Client: The target is a WXG100 family type VII secretion target from Clostridia: MSKILKVNFDAFEYTISKYQESIDLFEETLNKLNKSIDILKTSGWDSDASEEFFNTFDNKWKYNMELHIKILNHFKECIKSSQEDYKKLDELIQTTLKSLQL

The starting antibody Fv, with heavy (HC) and light (LC) chains each numbered sequentially, is: VH: QVQLVQSGAEVKKPGSSVKVSCKASGGDFIFDELSWVRQAPGQGLEYLGYILPVISGKNYNEKFKGRVTITADKSTSTAYMELSSLRSEDTAVYYCARDGNTDGSFRLGLDVWGQGTMVTVSS VL: DVVMTQSPLSLPVTLGQPASISCRSSQSLVNKLGNTYLNWFQQRPGQSPRRLIYKASNRDSGVPDRFSGSGSGTDFTLKISRVEAEDVGVYYCMQNLYHPYTFGQGTKLEIK

In silico complex, binder last:
């Protein structure tokens, strides 16, 4: 019974890896867009429309993207913490089974 | 400009609990990640965990898991850290700090710190 | 956990002379984008820590230009070009790429 944990550790590793890959992609996209917007800020486009656009990018879109990255990272850490708890439980079960075989 | 103001010093007996508050102002509390760090007298810094208030997401350093509880009250922009089953070795200054983002990366690391709260555990 | 090792732990320096503090991590602190998640903090006596450097080499606003950070991967250095009396305190490196965040042991800088 205790040897049969219904936890697929390979699935945990895969999911953690995919969360990290997604985080890295969002960071890359944010950096690329931020650089592109900086180029546009120096283009000579200077109007009420451009001011509103840059304000929206800097204070809404960029901010929201950073928040999503934080949330994804938090979920990744929760999955890692759960995996660590199950590994400790599995080790305890194996140790207990060995002690009973004496 | 973000400021973090913590509750005052506390003296506690072993086996009891302490709850330290950290009130944020000048920022967007709901979307900031707030961390807790402690420093025993004459010692280095030790990370306890964090809270992301927008989703009440929290994660604790394994060393303190089971004894530490981090919460947030969005309406008052205040985070709390509670440490239970206190021992003499829990005597420390407890800091809250913001894990902010100023350049497009969420991992800038503890850019604003509270003033600290001394917690003394003695019989 | 990522182990952060500082050297030296005690650093007596003559006023006006340079100082250098080393920090080594047990794992690379560079993410896929090439960003390095190493921070330096100064803690003056009786005060909260103050961040000096983020992402290994970026100075925070209001930090004097005599402070500089360098390094990549696992080896990092904080330099003070000319130590002033106000620089007395304990200096910590911290990594924030992996949870839990971890600190070096601290380097106590003193004027001799």
């Amino acid at each position: 019974m205790s040897k049969i944990l219904k936890v697929n550790f390979d699935a945990f590793e895969y999911t953690i890896s995919k969360y990290q890959e997604s985080i890295d992609l969002f960071e890359e996209t944010l950096n690329k867009l931020n650089k592109s917007i900086d180029i546009l800020k120096t283009s000579g486009w200077d109007s009420d429309a451009s001011e509103e656009f840059f304000n929206t990018f800097d204070n809404k879109w960029k901010y929201n993207m950073e928040l999503h990255i934080k949330i994804l990272n938090h979920f990744k850490e929760c999955i890692k913490s759960s995996q660590e708890d199950y590994k400790k439980l599995d080790e305890l079960i194996q140790t207990t089974l060995k002690s009973l075989q004496l | 400009q973000v400021q973090l103001v913590q509750s005052g010093a506390e003296v506690k007996k072993p086996g009891s609990s302490v709850k330290v508050s950290c009130k944020a102002s000048g920022g967007d509390f709901i979307f900031d990640e707030l961390s807790w760090v402690r420093q025993a007298p004459g010692q280095g810094l030790e990370y306890l965990g964090y809270i992301l208030p927008v989703i009440s997401g929290k994660n604790y350093n394994e060393k303190f898991k089971g004894r530490v509880t981090i919460t947030a009250d969005k309406s008052t922009s205040t985070a709390y850290m509670e440490l239970s089953s206190l021992r003499s070795e829990d005597t420390a200054v407890y800091y809250c700090a913001r894990d902010g983002n100023t350049d497009g990366s969420f991992r800038l690391g503890l850019d604003v710190w509270g003033q600290g709260t001394m917690v003394t555990v003695s019989s | 956990d990522v182990v952060m090792t500082q050297s030296p732990l005690s650093l007596p320096v003559t006023l006006g002379q340079p100082a250098s503090i080393s920090c080594r991590s047990s794992q690379s602190l560079v993410n896929k984008l090439g960003n390095t998640y190493l921070n330096w903090f100064q803690q003056r006596p009786g005060q909260s820590p103050r961040r000096l450097i983020y992402k290994a080499s970026n100075r925070d606003s209001g930090v004097p230009d005599r402070f500089s950070g360098s390094g990549s991967g696992t080896d990092f250095t904080l330099k003070i070009s000319r130590v002033e009396a106000e620089d007395v305190g304990v200096y910590y490196c911290m990594q924030n790429l992996y949870h839990p965040y971890t600190f070096g042991q601290g380097t106590k800088l003193e004027i001799k």

Consultant: Every structure and outcome here comes from prediction, with no measured affinities behind it.

Client: What does HC F31Y + HC F106V do?

Consultant: It ranks better and becomes the parent sequence. The start has no reliably placed complex, so there are no old contacts to compare. HC Y31 now rests against target Y63 and L67, with a backbone hydrogen bond to K70, while HC V106 sits against target E27, E66 and I69. Neither substitution can be credited alone.

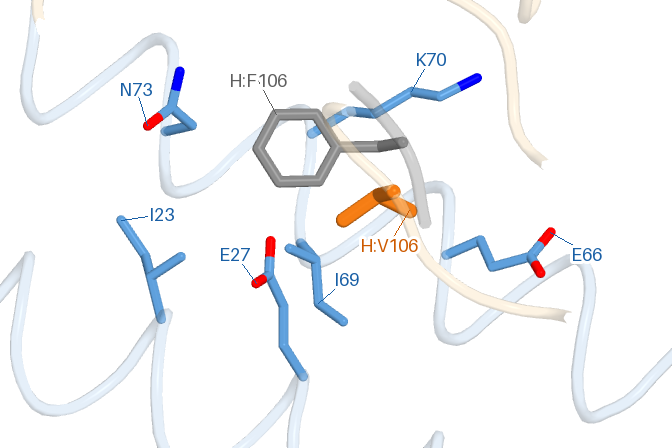
HC F106V near target E27, E66 and I69, with the old side chain gray, the new one orange and target residues blue. Dashes in these pictures mark polar contacts in a single prediction; only those that persist from model to model count as bonds in the text.

Client: And LC H99K, in CDR-L3?

Consultant: Predicted affinity is higher, so it is carried forward. Both residues lie against target E77. Lysine's more dependable positive charge may suit that acid, although no salt bridge appears.

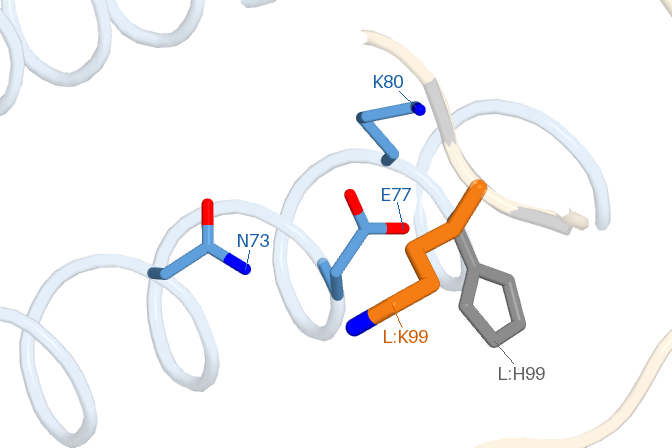
LC H99K with target N73, E77 and K80.

Client: What about HC V106M + HC R107Y, in CDR-H3?

Consultant: Computed binding goes down. HC M106 keeps target E66 and I69 but exchanges E27 for L30. HC Y107 touches target E27 and hydrogen-bonds to N31, giving up arginine's salt bridges to D24 and E27. Hydrogen bonds from HC N101 and D103 also disappear. Losing the positive charge is a plausible cause, but methionine may contribute.

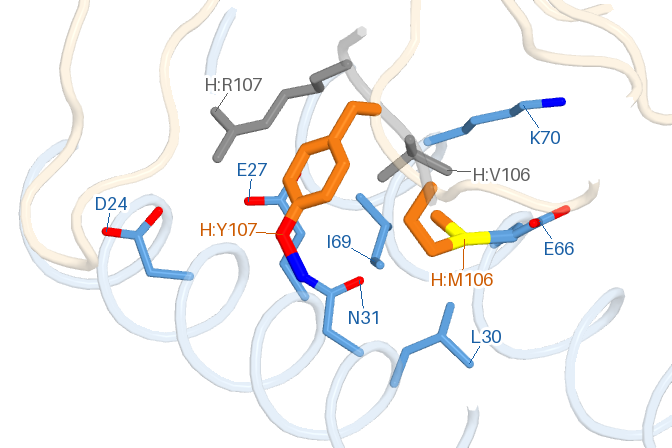
HC V106M + HC R107Y with target D24, E27, L30, N31, E66 and I69.

Client: How does HC D103Q + LC N31D + LC K99L fare?

Consultant: It ranks worse. HC 103 loses its backbone hydrogen bond to target N34. LC 31, previously hydrogen-bonded to target D24, now puts a negative charge near E27, and HC R107 loses its bridge to target D24. LC L99 still touches target E77. Repulsion may matter, though the three effects cannot be separated.

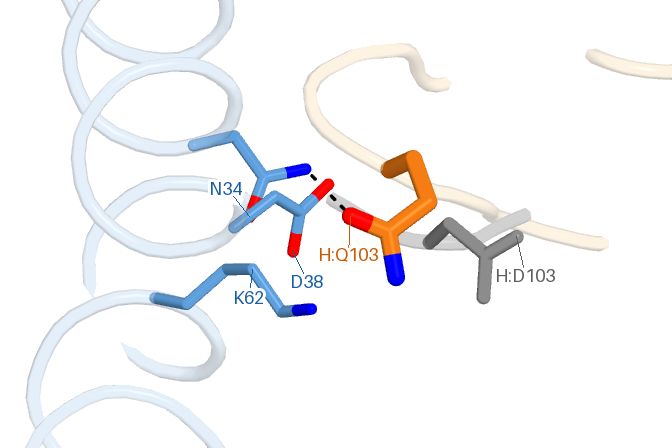
HC D103Q with target N34, D38 and K62.

Client: HC N59R, in CDR-H2?

Consultant: That is predicted to be damaging. Asparagine hydrogen-bonds to the backbone of target E77. Arginine instead lies against target C78 and S81, and HC K65 loses its hydrogen bond to that serine. The shorter side chain seems to fit this polar patch better.

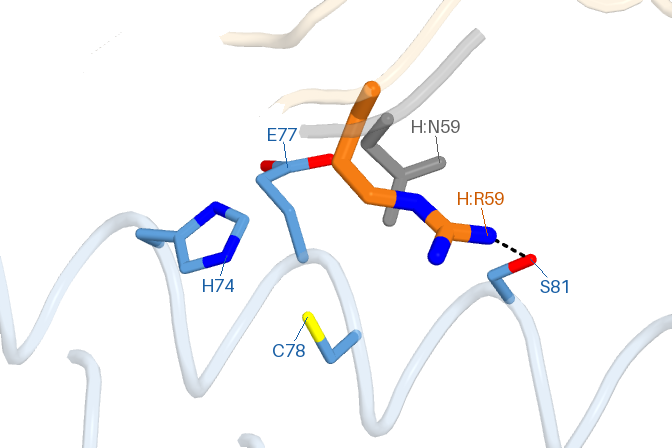
HC N59R with target E77, C78 and S81.

Client: What happens with LC Y98E?

Consultant: Computed binding goes up, and this variant becomes the parent sequence. Tyrosine has no lasting target contact, whereas glutamate just reaches target K80. A loose attraction between opposite charges could explain the gain.

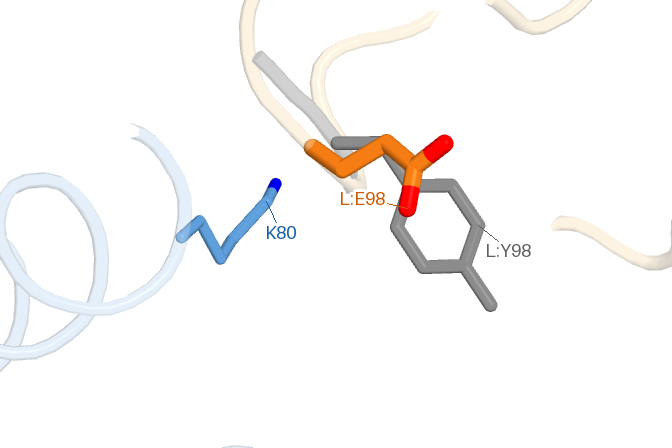
LC Y98E with target K80.

Client: And HC Y50K, in CDR-H2?

Consultant: Predicted affinity is far lower. Lysine preserves the hydrogen bond to target H74 and adds a salt bridge to E77. However, HC E33 now sits near that same acid, and hydrogen bonds to target E28, N34 and E66 vanish. The wider disturbance apparently outweighs the new charge pair.

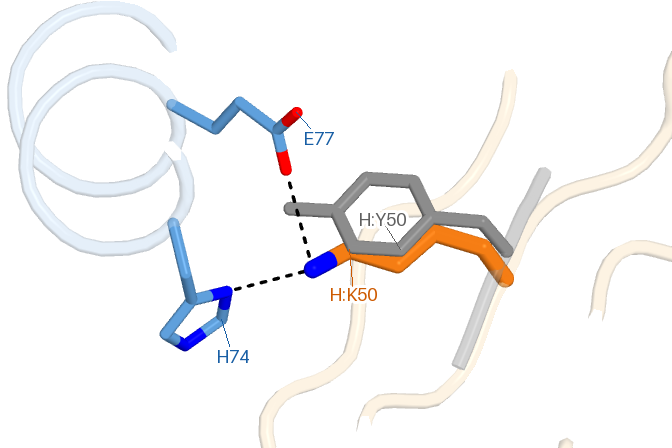
HC Y50K with target H74 and E77.

Client: What about HC G57Y, in the same loop?

Consultant: It ranks far worse. Glycine only grazes target H74, and with tyrosine the complex can no longer be placed reliably. There may be no room for a ring, or the loop may need glycine's backbone freedom.

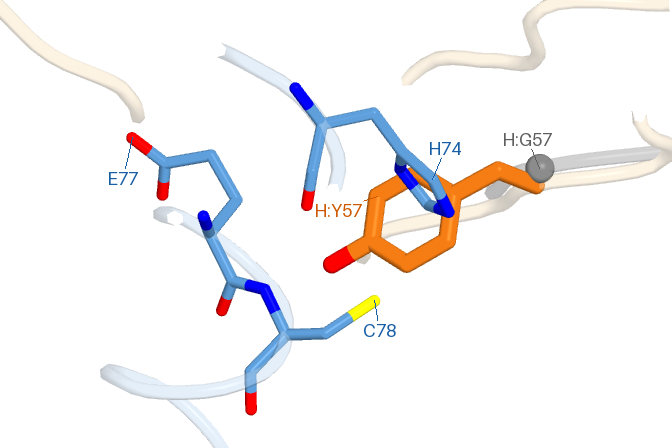
HC G57Y laid onto the parent sequence's pose, with target H74, E77 and C78.

Client: How does HC Y50H compare with the parent sequence?

Consultant: Computed binding drops sharply. The hydrogen bond moves from target H74 to E77, and HC G104 loses its backbone bond to target E66. New salt bridges from LC E98 and K99 to target K80 and E77 do not compensate. As with lysine, engaging target E77 from here may unsettle CDR-H3.

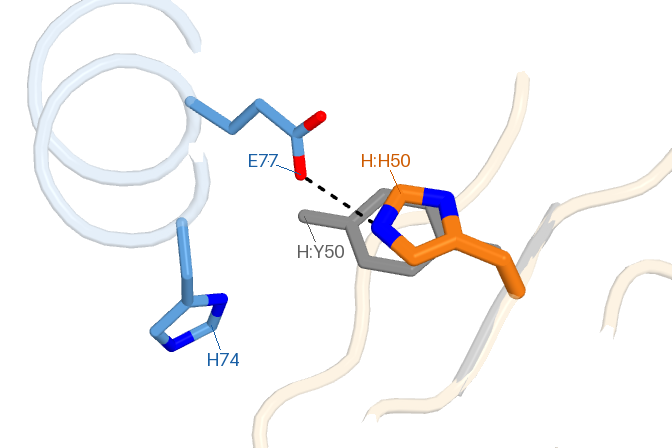
HC Y50H with target H74 and E77.

Client: And HC G104Q + LC Y37P?

Consultant: The pair is predicted to be damaging. Glutamine gives up the backbone hydrogen bond to target E66 for glancing contacts with N31, N34 and D38. Proline removes tyrosine's hydrogen bond to target E27, and LC N31 and N35 lose theirs to target D24 and E28. Either substitution could be reshaping its loop.

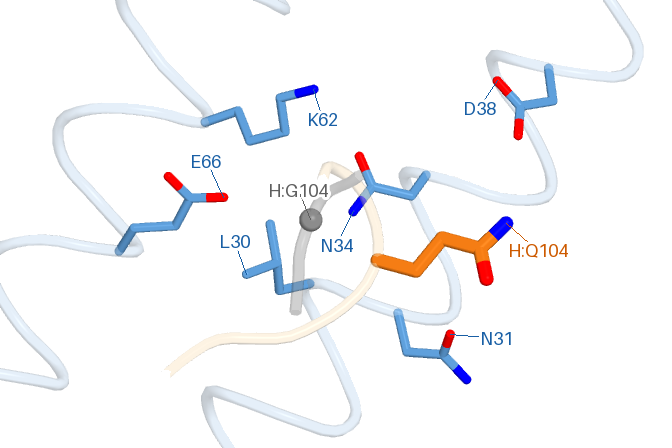
HC G104Q with target N31, N34, D38 and E66.

Client: What does HC Y50A do?

Consultant: It ranks worse, though less severely than lysine or histidine. Alanine loses the hydrogen bond to target H74 and makes no persistent contact. Leaving this site empty seems less costly than filling it with a polar group that engages target E77.

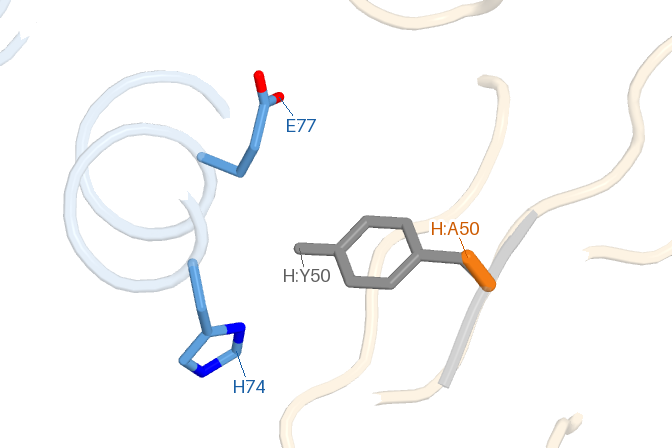
HC Y50A with target H74 and E77.

Client: HC D103N?

Consultant: It is predicted to be tolerated, ranking about level, so the parent sequence stays. The backbone hydrogen bond to target N34 survives. Removing the charge ends both a salt bridge with target K62 and a likely repulsion from D38, which may cancel out.

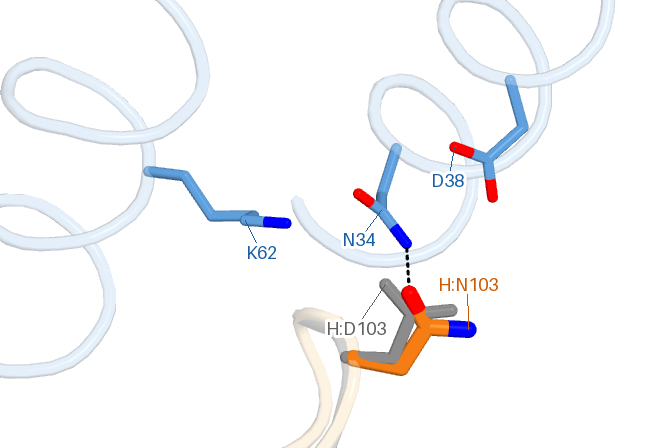
HC D103N with target N34, D38 and K62.

Client: How about HC D32G + LC E98L?

Consultant: Predicted affinity is lower. HC 32 brushes target K70 either way, while LC 98 loses its light touch on target K80. Both substitutions remove an acid near a lysine, but such faint contacts explain little.

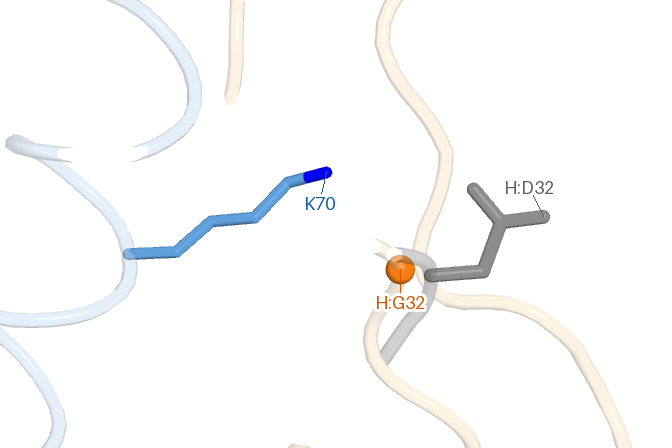
HC D32G with target K70.

Client: What of HC Y31R + HC T102E + LC E98N?

Consultant: This variant ranks better, and all three substitutions enter the parent sequence. HC R31 keeps the contact with target Y63 and the backbone bond to K70, despite nearing that lysine's positive charge. It adds a salt bridge to target E66 and a hydrogen bond to Y63's backbone. Target L67 now meets HC V54 instead, and HC N101 gains a hydrogen bond to target K70. HC E102, like threonine, has no stable contact, and LC N98 still skims target K80. Arginine changes the most contacts, but its effect is not isolated.

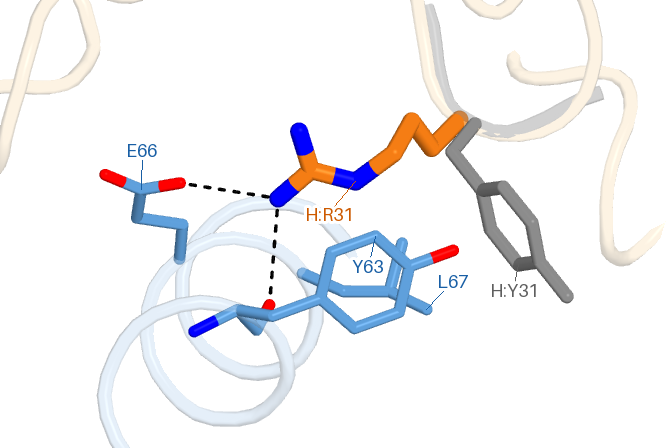
HC Y31R with target Y63, E66 and L67.

Client: And HC R31K + LC K32S?

Consultant: Computed binding is essentially unchanged, and the parent sequence is retained. HC K31 keeps the bridge to target E66 and the backbone bond to K70, and lies along Y63 and L67, suggesting that either basic residue can serve. LC S32 just reaches target D24, where lysine had no regular partner.

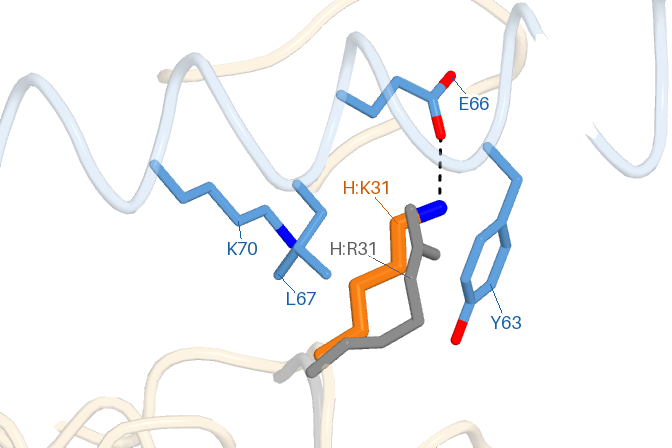
HC R31K with target Y63, E66, L67 and K70.

Client: Which design is best overall?

Consultant: Relative to the start, it carries HC F31R + HC T102E + HC F106V + LC Y98N + LC H99K. It ranks far better and has a confidently predicted interface: VH: QVQLVQSGAEVKKPGSSVKVSCKASGGDFIRDELSWVRQAPGQGLEYLGYILPVISGKNYNEKFKGRVTITADKSTSTAYMELSSLRSEDTAVYYCARDGNEDGSVRLGLDVWGQGTMVTVSS VL: DVVMTQSPLSLPVTLGQPASISCRSSQSLVNKLGNTYLNWFQQRPGQSPRRLIYKASNRDSGVPDRFSGSGSGTDFTLKISRVEAEDVGVYYCMQNLNKPYTFGQGTKLEIK

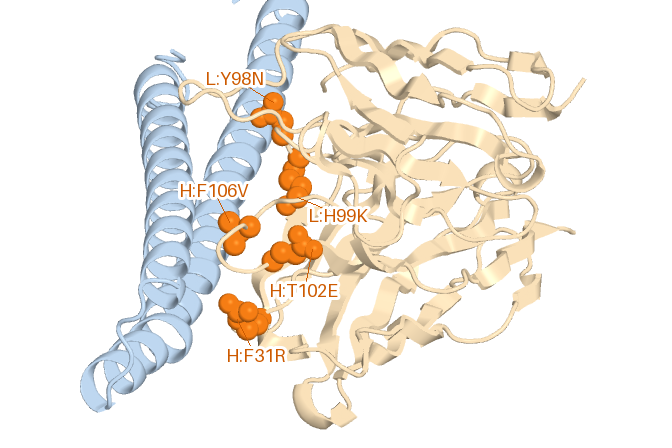
The final complex, with the target pale blue, the binder pale orange and side chains that differ from the start as orange spheres.

Client: What does this target want from a binder?

Consultant: The predictions favor positive charges and hydrogen-bond donors facing the acids on its helices. Target D24, E27 and E28 are met by HC R107 and LC N31, N35 and Y37. A basic residue at HC 31 suits target E66, and lysine at LC 99 suits target E77.

They also favor aliphatic contacts, with HC V106 on target I69 and HC L52, V54 and I55 around target L67 and I71. Tyrosine is the preferred residue tried at HC 50, facing target H74. Short polar residues fit elsewhere: asparagine at HC 59, and aspartate or asparagine at HC 103.

They argue against bulk at HC 57 and, less certainly because the substitutions came in groups, against replacing HC G104 or putting an acid at LC 31. An extra salt bridge is no assurance of higher predicted affinity when hydrogen bonds are lost elsewhere.